# Side-chain preferences of a nanobody against a bacterial FAS1 domain protein

A valine in a short loop between two strands marked the centre of the site on the target, a bacterial FAS1 domain-containing protein. To one side lay two glycines and a methionine, and to the other a largely hydrophobic patch formed by helix and strand residues. All structures and binding effects described here were computed by a structure prediction model that assessed each interface, and none was measured.

Target sequence: MLKRIAKVFTFIIAAVTFSTIAHANHHGMKKDIVDVAVENGSFTTLVAAVKAGGLVDTLKGEGPFTVFAPTDEAFAKLPEGTVEMLLKPENKDKLVAILTYHVVAGKVMAADVVTIDSAATVQGGMLAVSTNGEMVMINDAKVVAADVKASNGVIHVIDTVLMPK

Starting nanobody sequence: EVQLVESGGGVVQPGGSLRLSCAASGFTISSVAMYWYRQAAGIERELIASISIDGSTSYVDSVKGRFTISRDNSENTMYLQMNSLRAEDTGLYYCASVVLERGPGGPFLQYWGQGTLVTVSS

Here is the predicted structure of the unmutated complex.
């Protein structure tokens, strides 16, 4: 059985997707990005970070959002103590910068991600997009599961935390 | 109401310079990330430069070293200084922003300008 790669489009699709987003409002998906991450069980560190950064209500908003979500194993690759340091109240701005570096405005499906060389993040830095065989790389992170749908966007699961420069 | 208005486009010879402006209203530009995109005829709109809240800048390789993004917080205006222009820089240039309404905890809202045309002709 052959599944064709979805149609190739760039970030400019964001203007086109405004009409498709309105069309998809009644898709029947009830769980937003935060709900999906909580329910999954592999994102406990990310959920804690989102709560500490004050971004829960933001990521439950209308979107659409694309979130590159590092697993707990991805966070474990960070130097010992890094997560504890970022969760301190005095480091909230740095935590928010890191979290928003994982967020792209708009709904960017895996088929669209592979057509671009860079993505603008909400933090303001760019993500480099490349391929290694059939693997999609976001900076140095592998996308290990793509197109995890939520009511207000899409999650791409990554194996490494994305750090702004 | 949030608005982004580009200006400064025009016709220029290869090797020439232009400065584009993006005047913002309805939000403070120093509180958000801002972006420049361009769209050549028959091609999808592409990200070319960004400036983050802390002032850090990023560029795609095709413009690195030739284009400089900056902002003037007192005039609530972002700029793109374009030097050493080439024919392939011809296109419609847009500024964009993602604005956090009411700060952290509010929704992300994406805004675009109407675009300003740059023509590099030889």

Residues were numbered sequentially along each chain, without an antibody numbering scheme. In the starting complex, the nanobody's Phe108, in CDR3, rested against target Thr58, Leu59, Phe65, Val103 and the central Val122. Binder Ser50 and Ser52, in CDR2, met target Gly124, while binder Leu47, Ser58 and Val60 gathered around target Met126. Each mutant was made from, and compared with, the best design up to that point, called the working design.

## 1. Ser58 to Val and Gly105 to Gln

Swapping Ser58 to Val in CDR2 and Gly105 to Gln in CDR3 was predicted to diminish binding. The serine had lain against target Met126, and the glycine had only grazed target Asp57. The mutant could not be placed reliably, so its contacts were unknown, and neither swap could be blamed alone.

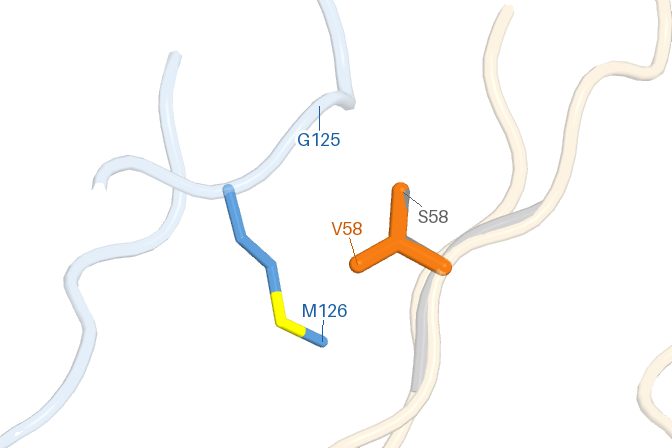
Ser58 to Val is overlaid on the earlier pose near target Gly125 and Met126, with the old side chain gray, the new one orange and target residues blue. Each close-up shows one of several predicted models, with close polar atoms joined by dashes; the text follows the consensus of the predictions, so the two can differ.

## 2. Ser58 to Ile

Predicted affinity decreased with the single swap Ser58 to Ile. A hydrophobic side chain might seem a natural partner for target Met126, yet no convincing complex emerged. The space occupied by serine may have been too tight for a larger, branched residue.

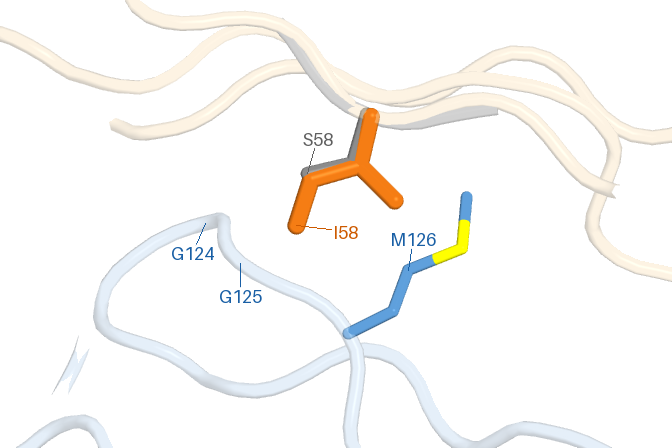
Ser58 to Ile is overlaid on the earlier pose beside target Gly124, Gly125 and Met126.

## 3. Ser50 to Leu and Pro104 to Leu

Together, Ser50 to Leu and Pro104 to Leu were predicted to be deleterious. Ser50 had hydrogen-bonded to the backbone of target Gly124, whereas Pro104, in CDR3, had made no consistent contact. Leucine's side chain cannot form that bond, and removing proline may also have loosened the loop, but the mutant's position was too uncertain to tell.

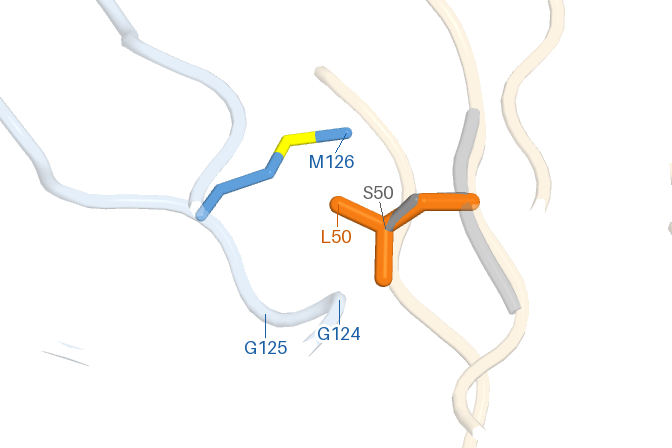
Ser50 to Leu is superimposed on the earlier pose with target Gly124, Gly125 and Met126.

## 4. Ser58 to Phe and Gly106 to Gln

Predicted binding was weaker with Ser58 to Phe and Gly106 to Gln. The first swap put a bulky ring where serine had met target Met126. The second replaced a CDR3 glycine whose backbone had hydrogen-bonded to target Thr58. No dependable pose was found, leaving both crowding and reduced backbone freedom as possible causes.

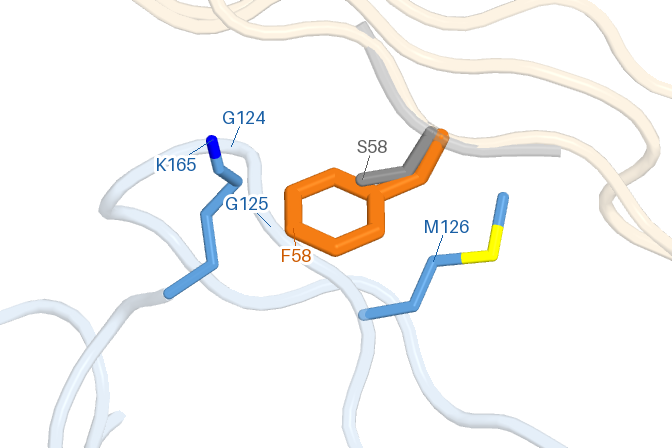
Ser58 to Phe is laid onto the earlier pose near target Gly124, Gly125, Met126 and Lys165.

## 5. Ser52 to Asn

The swap Ser52 to Asn gave a predicted loss. Serine had sat against target Gly124, whose lack of a side chain lets a partner approach the backbone closely. The mutant had no well-defined placement, suggesting that even a modestly larger polar residue fitted poorly there.

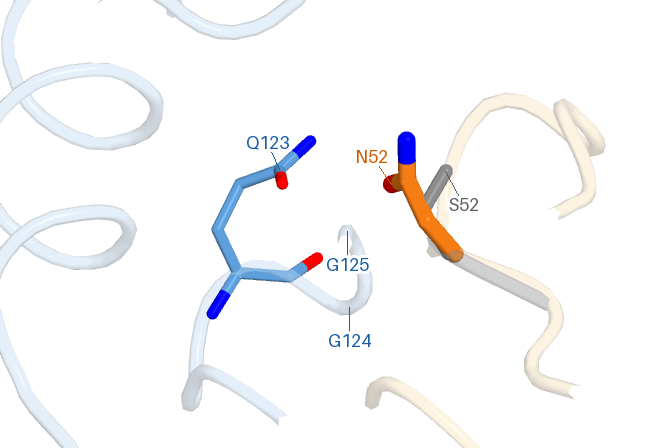
Ser52 to Asn is overlaid on the earlier pose beside target Gln123, Gly124 and Gly125.

## 6. Ser52 to Tyr and Gly105 to His

Combining Ser52 to Tyr with Gly105 to His was predicted to diminish binding. Rings replaced two small residues, one against target Gly124 and one brushing target Asp57, and the complex became uncertain. This agreed with a size limit at position 52, although the histidine may have contributed. The starting sequence remained the working design.

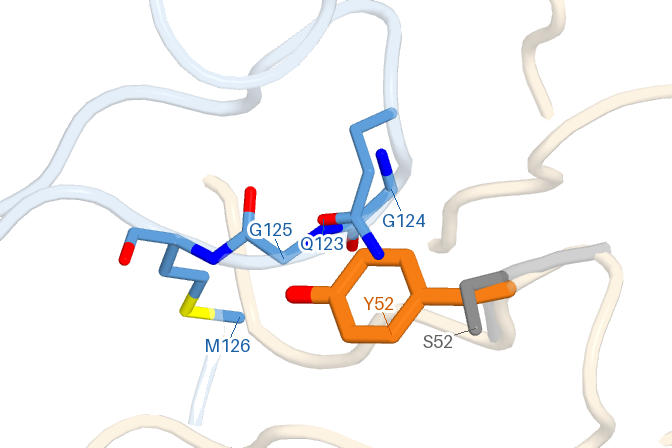
Ser52 to Tyr is superimposed on the earlier pose along target Gln123 through Met126.

## 7. Leu100 to Ile and Pro107 to Arg

Two CDR3 swaps, Leu100 to Ile and Pro107 to Arg, produced a large predicted gain. Leucine had scarcely reached target Thr58, whereas isoleucine packed against target Thr100 and Val122. Arginine only skimmed Thr58, and proline had lacked any steady contact.

New hydrogen bonds also appeared: binder Tyr35, in CDR1, reached the backbone of target Val122, and the backbones of binder Gly103 and Gly105 bonded to target Gly54 and Asp57, respectively. CDR3 seemed to have settled more closely onto the site, though the two swaps were never separated. Both entered the working design.

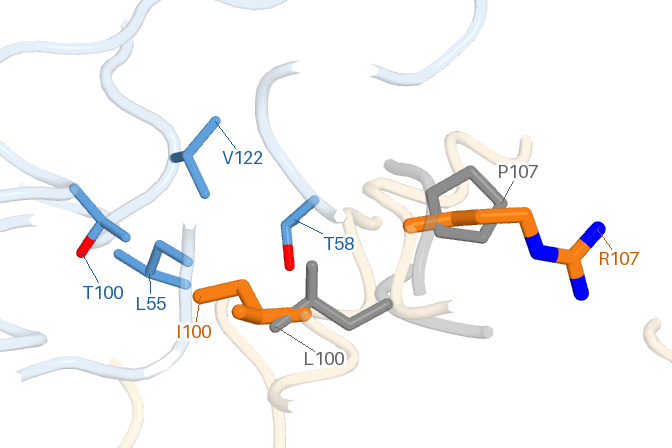
Leu100 to Ile and Pro107 to Arg are shown with target Leu55, Thr58, Thr100 and Val122.

## 8. Arg102 to Leu and Phe108 to Lys

With Arg102 to Leu and Phe108 to Lys, both in CDR3, predicted affinity decreased sharply. Arg102 had formed a salt bridge with target Asp93 and leaned on Val96, while Phe108 had covered the patch around target Leu59, Phe65 and Val122. No reliable pose remained. Putting a charge on that nonpolar surface was plausibly the greater cost, although this was not isolated.

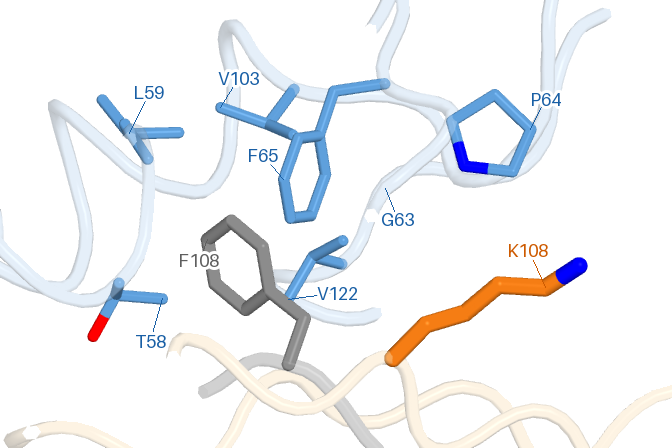
Phe108 to Lys is shown among target Thr58, Leu59, Phe65, Val103 and Val122.

## 9. Arg102 to Trp

Swapping Arg102 to Trp was predicted to boost binding. Tryptophan gave up the salt bridge to target Asp93, kept the contact with Val96 and extended over Gly54 and Leu55. Binder Arg107 gained a salt bridge to target Glu62. Meanwhile, the backbone hydrogen bonds of binder Gly103 and Gly105 disappeared, as did the contact of Ile100 with target Thr100. A broad ring on these nonpolar helical residues, perhaps helped by the new ion pair, apparently outweighed the losses. Trp102 was carried forward.

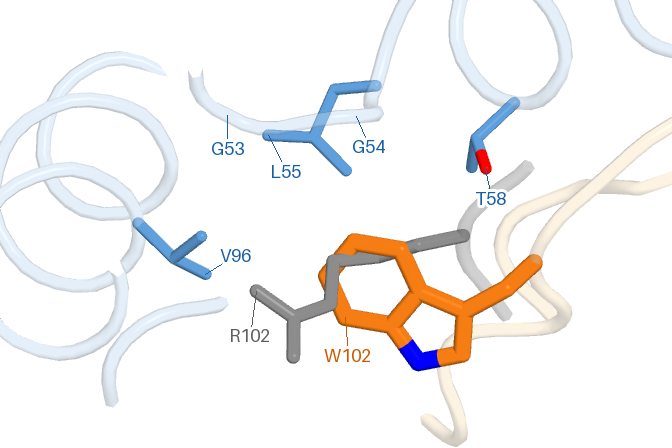
Arg102 to Trp is shown near target Gly54, Leu55, Thr58 and Val96, with the old binder laid onto the new pose.

## 10. Ser58 to Asp and Gln110 to Met

The pair Ser58 to Asp and Gln110 to Met was predicted to be strongly deleterious. Aspartate kept the packing with target Met126, hydrogen-bonded to its backbone and formed a salt bridge with target Lys165. Position 110, in CDR3, grazed target Ala105 before and after. However, binder Tyr35 lost its bond to Val122, Ser52 its contact with Gln123, and Arg107 its salt bridge with Glu62. The local additions may have come at the expense of the wider fit.

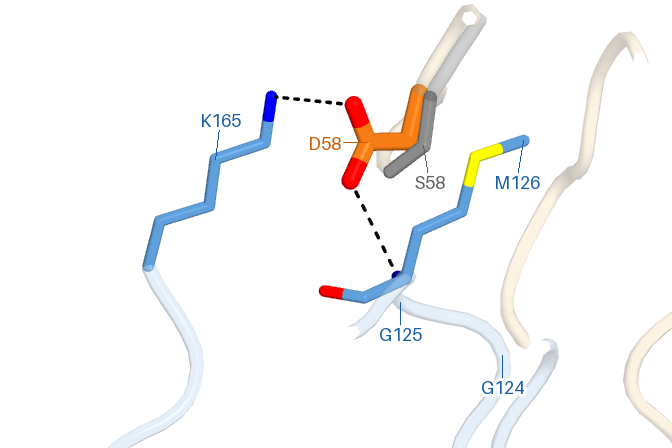
Ser58 to Asp is shown with target Gly124, Gly125, Met126 and Lys165.

## 11. Ile100 to Arg

After the swap Ile100 to Arg, predicted binding was far weaker. Isoleucine had made a compact hydrophobic contact with target Val122, and the mutant could not be positioned with confidence. A long, charged side chain probably suited this spot poorly.

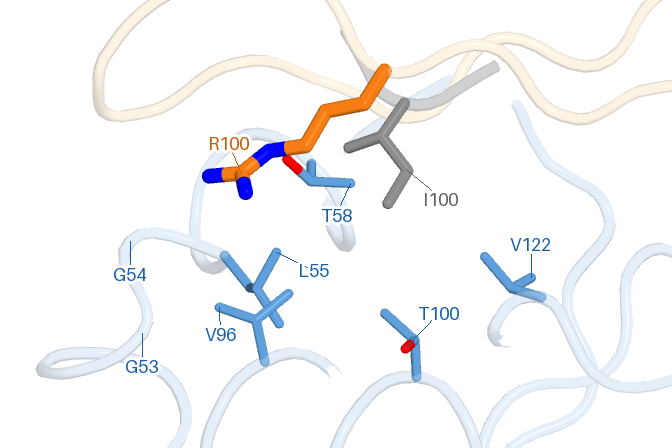
Ile100 to Arg is shown amid target Leu55, Thr58, Val96, Thr100 and Val122.

## 12. Ser58 to Lys and Tyr59 to His

The adjacent CDR2 swaps Ser58 to Lys and Tyr59 to His brought a large predicted loss. Lysine still lay against target Met126, which histidine, like tyrosine, touched only lightly. Binder Leu47 lost contact with target Ala119, and Ser52 with target Gln123. These small changes did not explain the size of the effect.

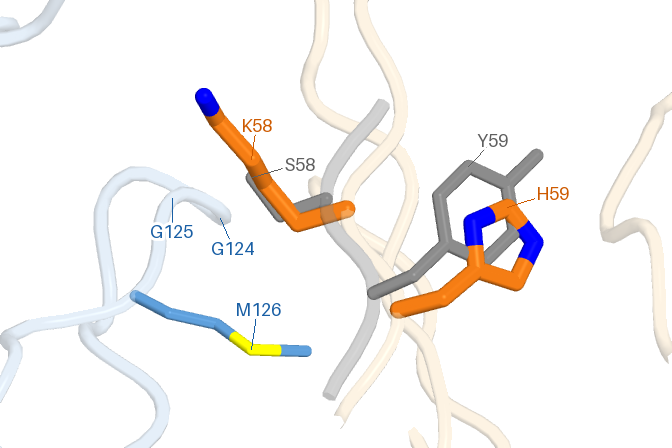
Ser58 to Lys and Tyr59 to His are shown beside target Gly124, Gly125 and Met126.

## 13. Ser58 to Leu

On its own, Ser58 to Leu was predicted to diminish binding greatly. Serine's contact with target Met126 gave way to an uncertain complex. Because leucine branches farther from the backbone than isoleucine yet also fared worse than serine, bulk seemed a likelier cause than the branch point.

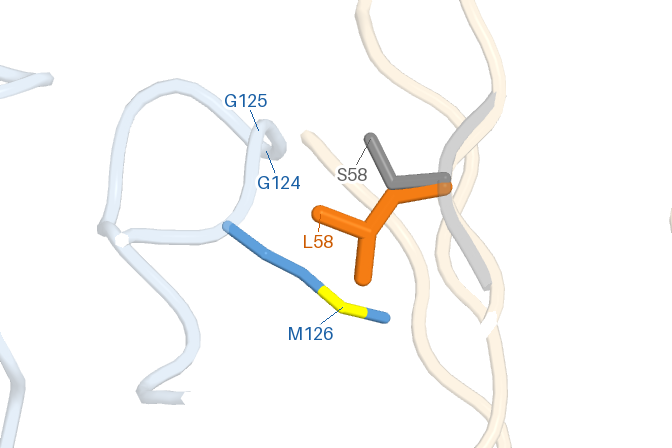
Ser58 to Leu is overlaid on the earlier pose near target Gly124, Gly125 and Met126.

## 14. Val98 to Trp and Gly103 to Val

When Val98 to Trp was paired with Gly103 to Val in CDR3, predicted affinity decreased steeply. Val98 had rested on target Val122, and Gly103 had just reached target Asp57. Tryptophan may have overfilled the centre of the interface, or valine may have strained the loop; no trustworthy pose was available to distinguish them.

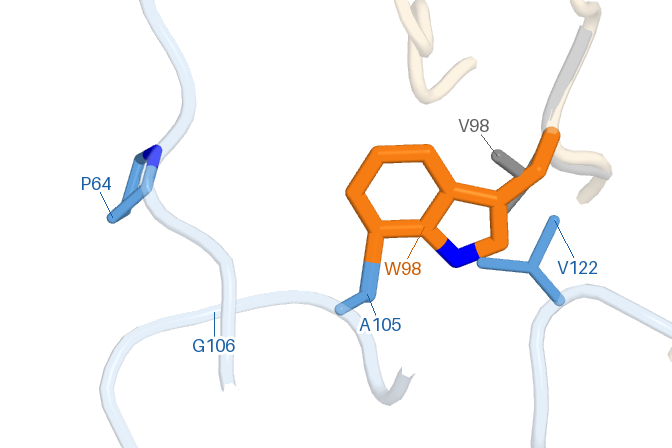
Val98 to Trp is shown with target Pro64, Ala105, Gly106 and Val122.

## 15. Gly106 to Val

The CDR3 swap Gly106 to Val was predicted to be highly deleterious. Glycine had lightly touched target Asp57, Thr58 and Gly61. Valine packed against target Leu55 and Val96 and made a backbone hydrogen bond to Thr58, but the nanobody sat in a different pose. Since Trp102 had occupied that same patch, valine may have disrupted a more favorable loop arrangement.

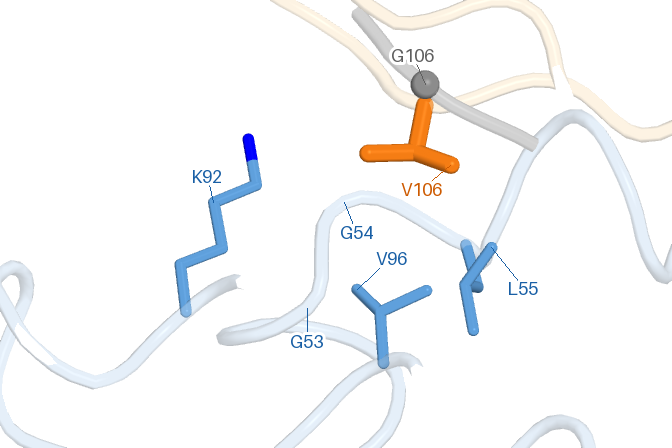
Gly106 to Val is shown near target Gly54, Leu55, Lys92 and Val96, with the old binder laid onto the new pose.

## The final design and the preferences of the site

The best design was mutant 9, carrying Leu100 to Ile, Arg102 to Trp and Pro107 to Arg. Its interface was modelled with confidence, and its predicted binding was far stronger than that of the start.

Final sequence: EVQLVESGGGVVQPGGSLRLSCAASGFTISSVAMYWYRQAAGIERELIASISIDGSTSYVDSVKGRFTISRDNSENTMYLQMNSLRAEDTGLYYCASVVIEWGPGGRFLQYWGQGTLVTVSS

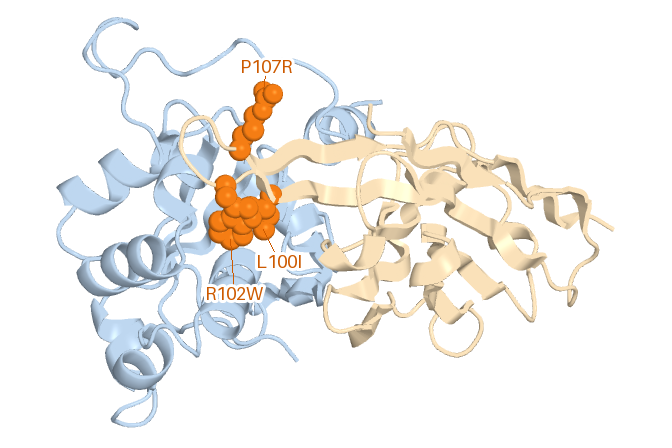
The whole final complex is shown with the target pale blue, the binder pale orange and the side chains that differ from the start as orange spheres.

The predictions favored a CDR3 with a well-fitted hydrophobic face: Val98 and Ile100 against target Val122, Phe108 on the patch around target Leu59 and Phe65, and Trp102 over target Gly54, Leu55 and Val96. Polar support came from binder Arg107, paired with target Glu62, and from Tyr35 and Ser50, bonded to the target backbone. Framework Leu47 and Val60 supplied nonpolar contact with target Met126.

In CDR2, the predictions favored small serines at positions 52 and 58 and, on less direct evidence, at 50. They disfavored added bulk there, positive charge at binder position 100 and probably 108, and replacement of Gly106. Extra contacts at one residue brought no predicted benefit when the rest of the interface shifted out of place.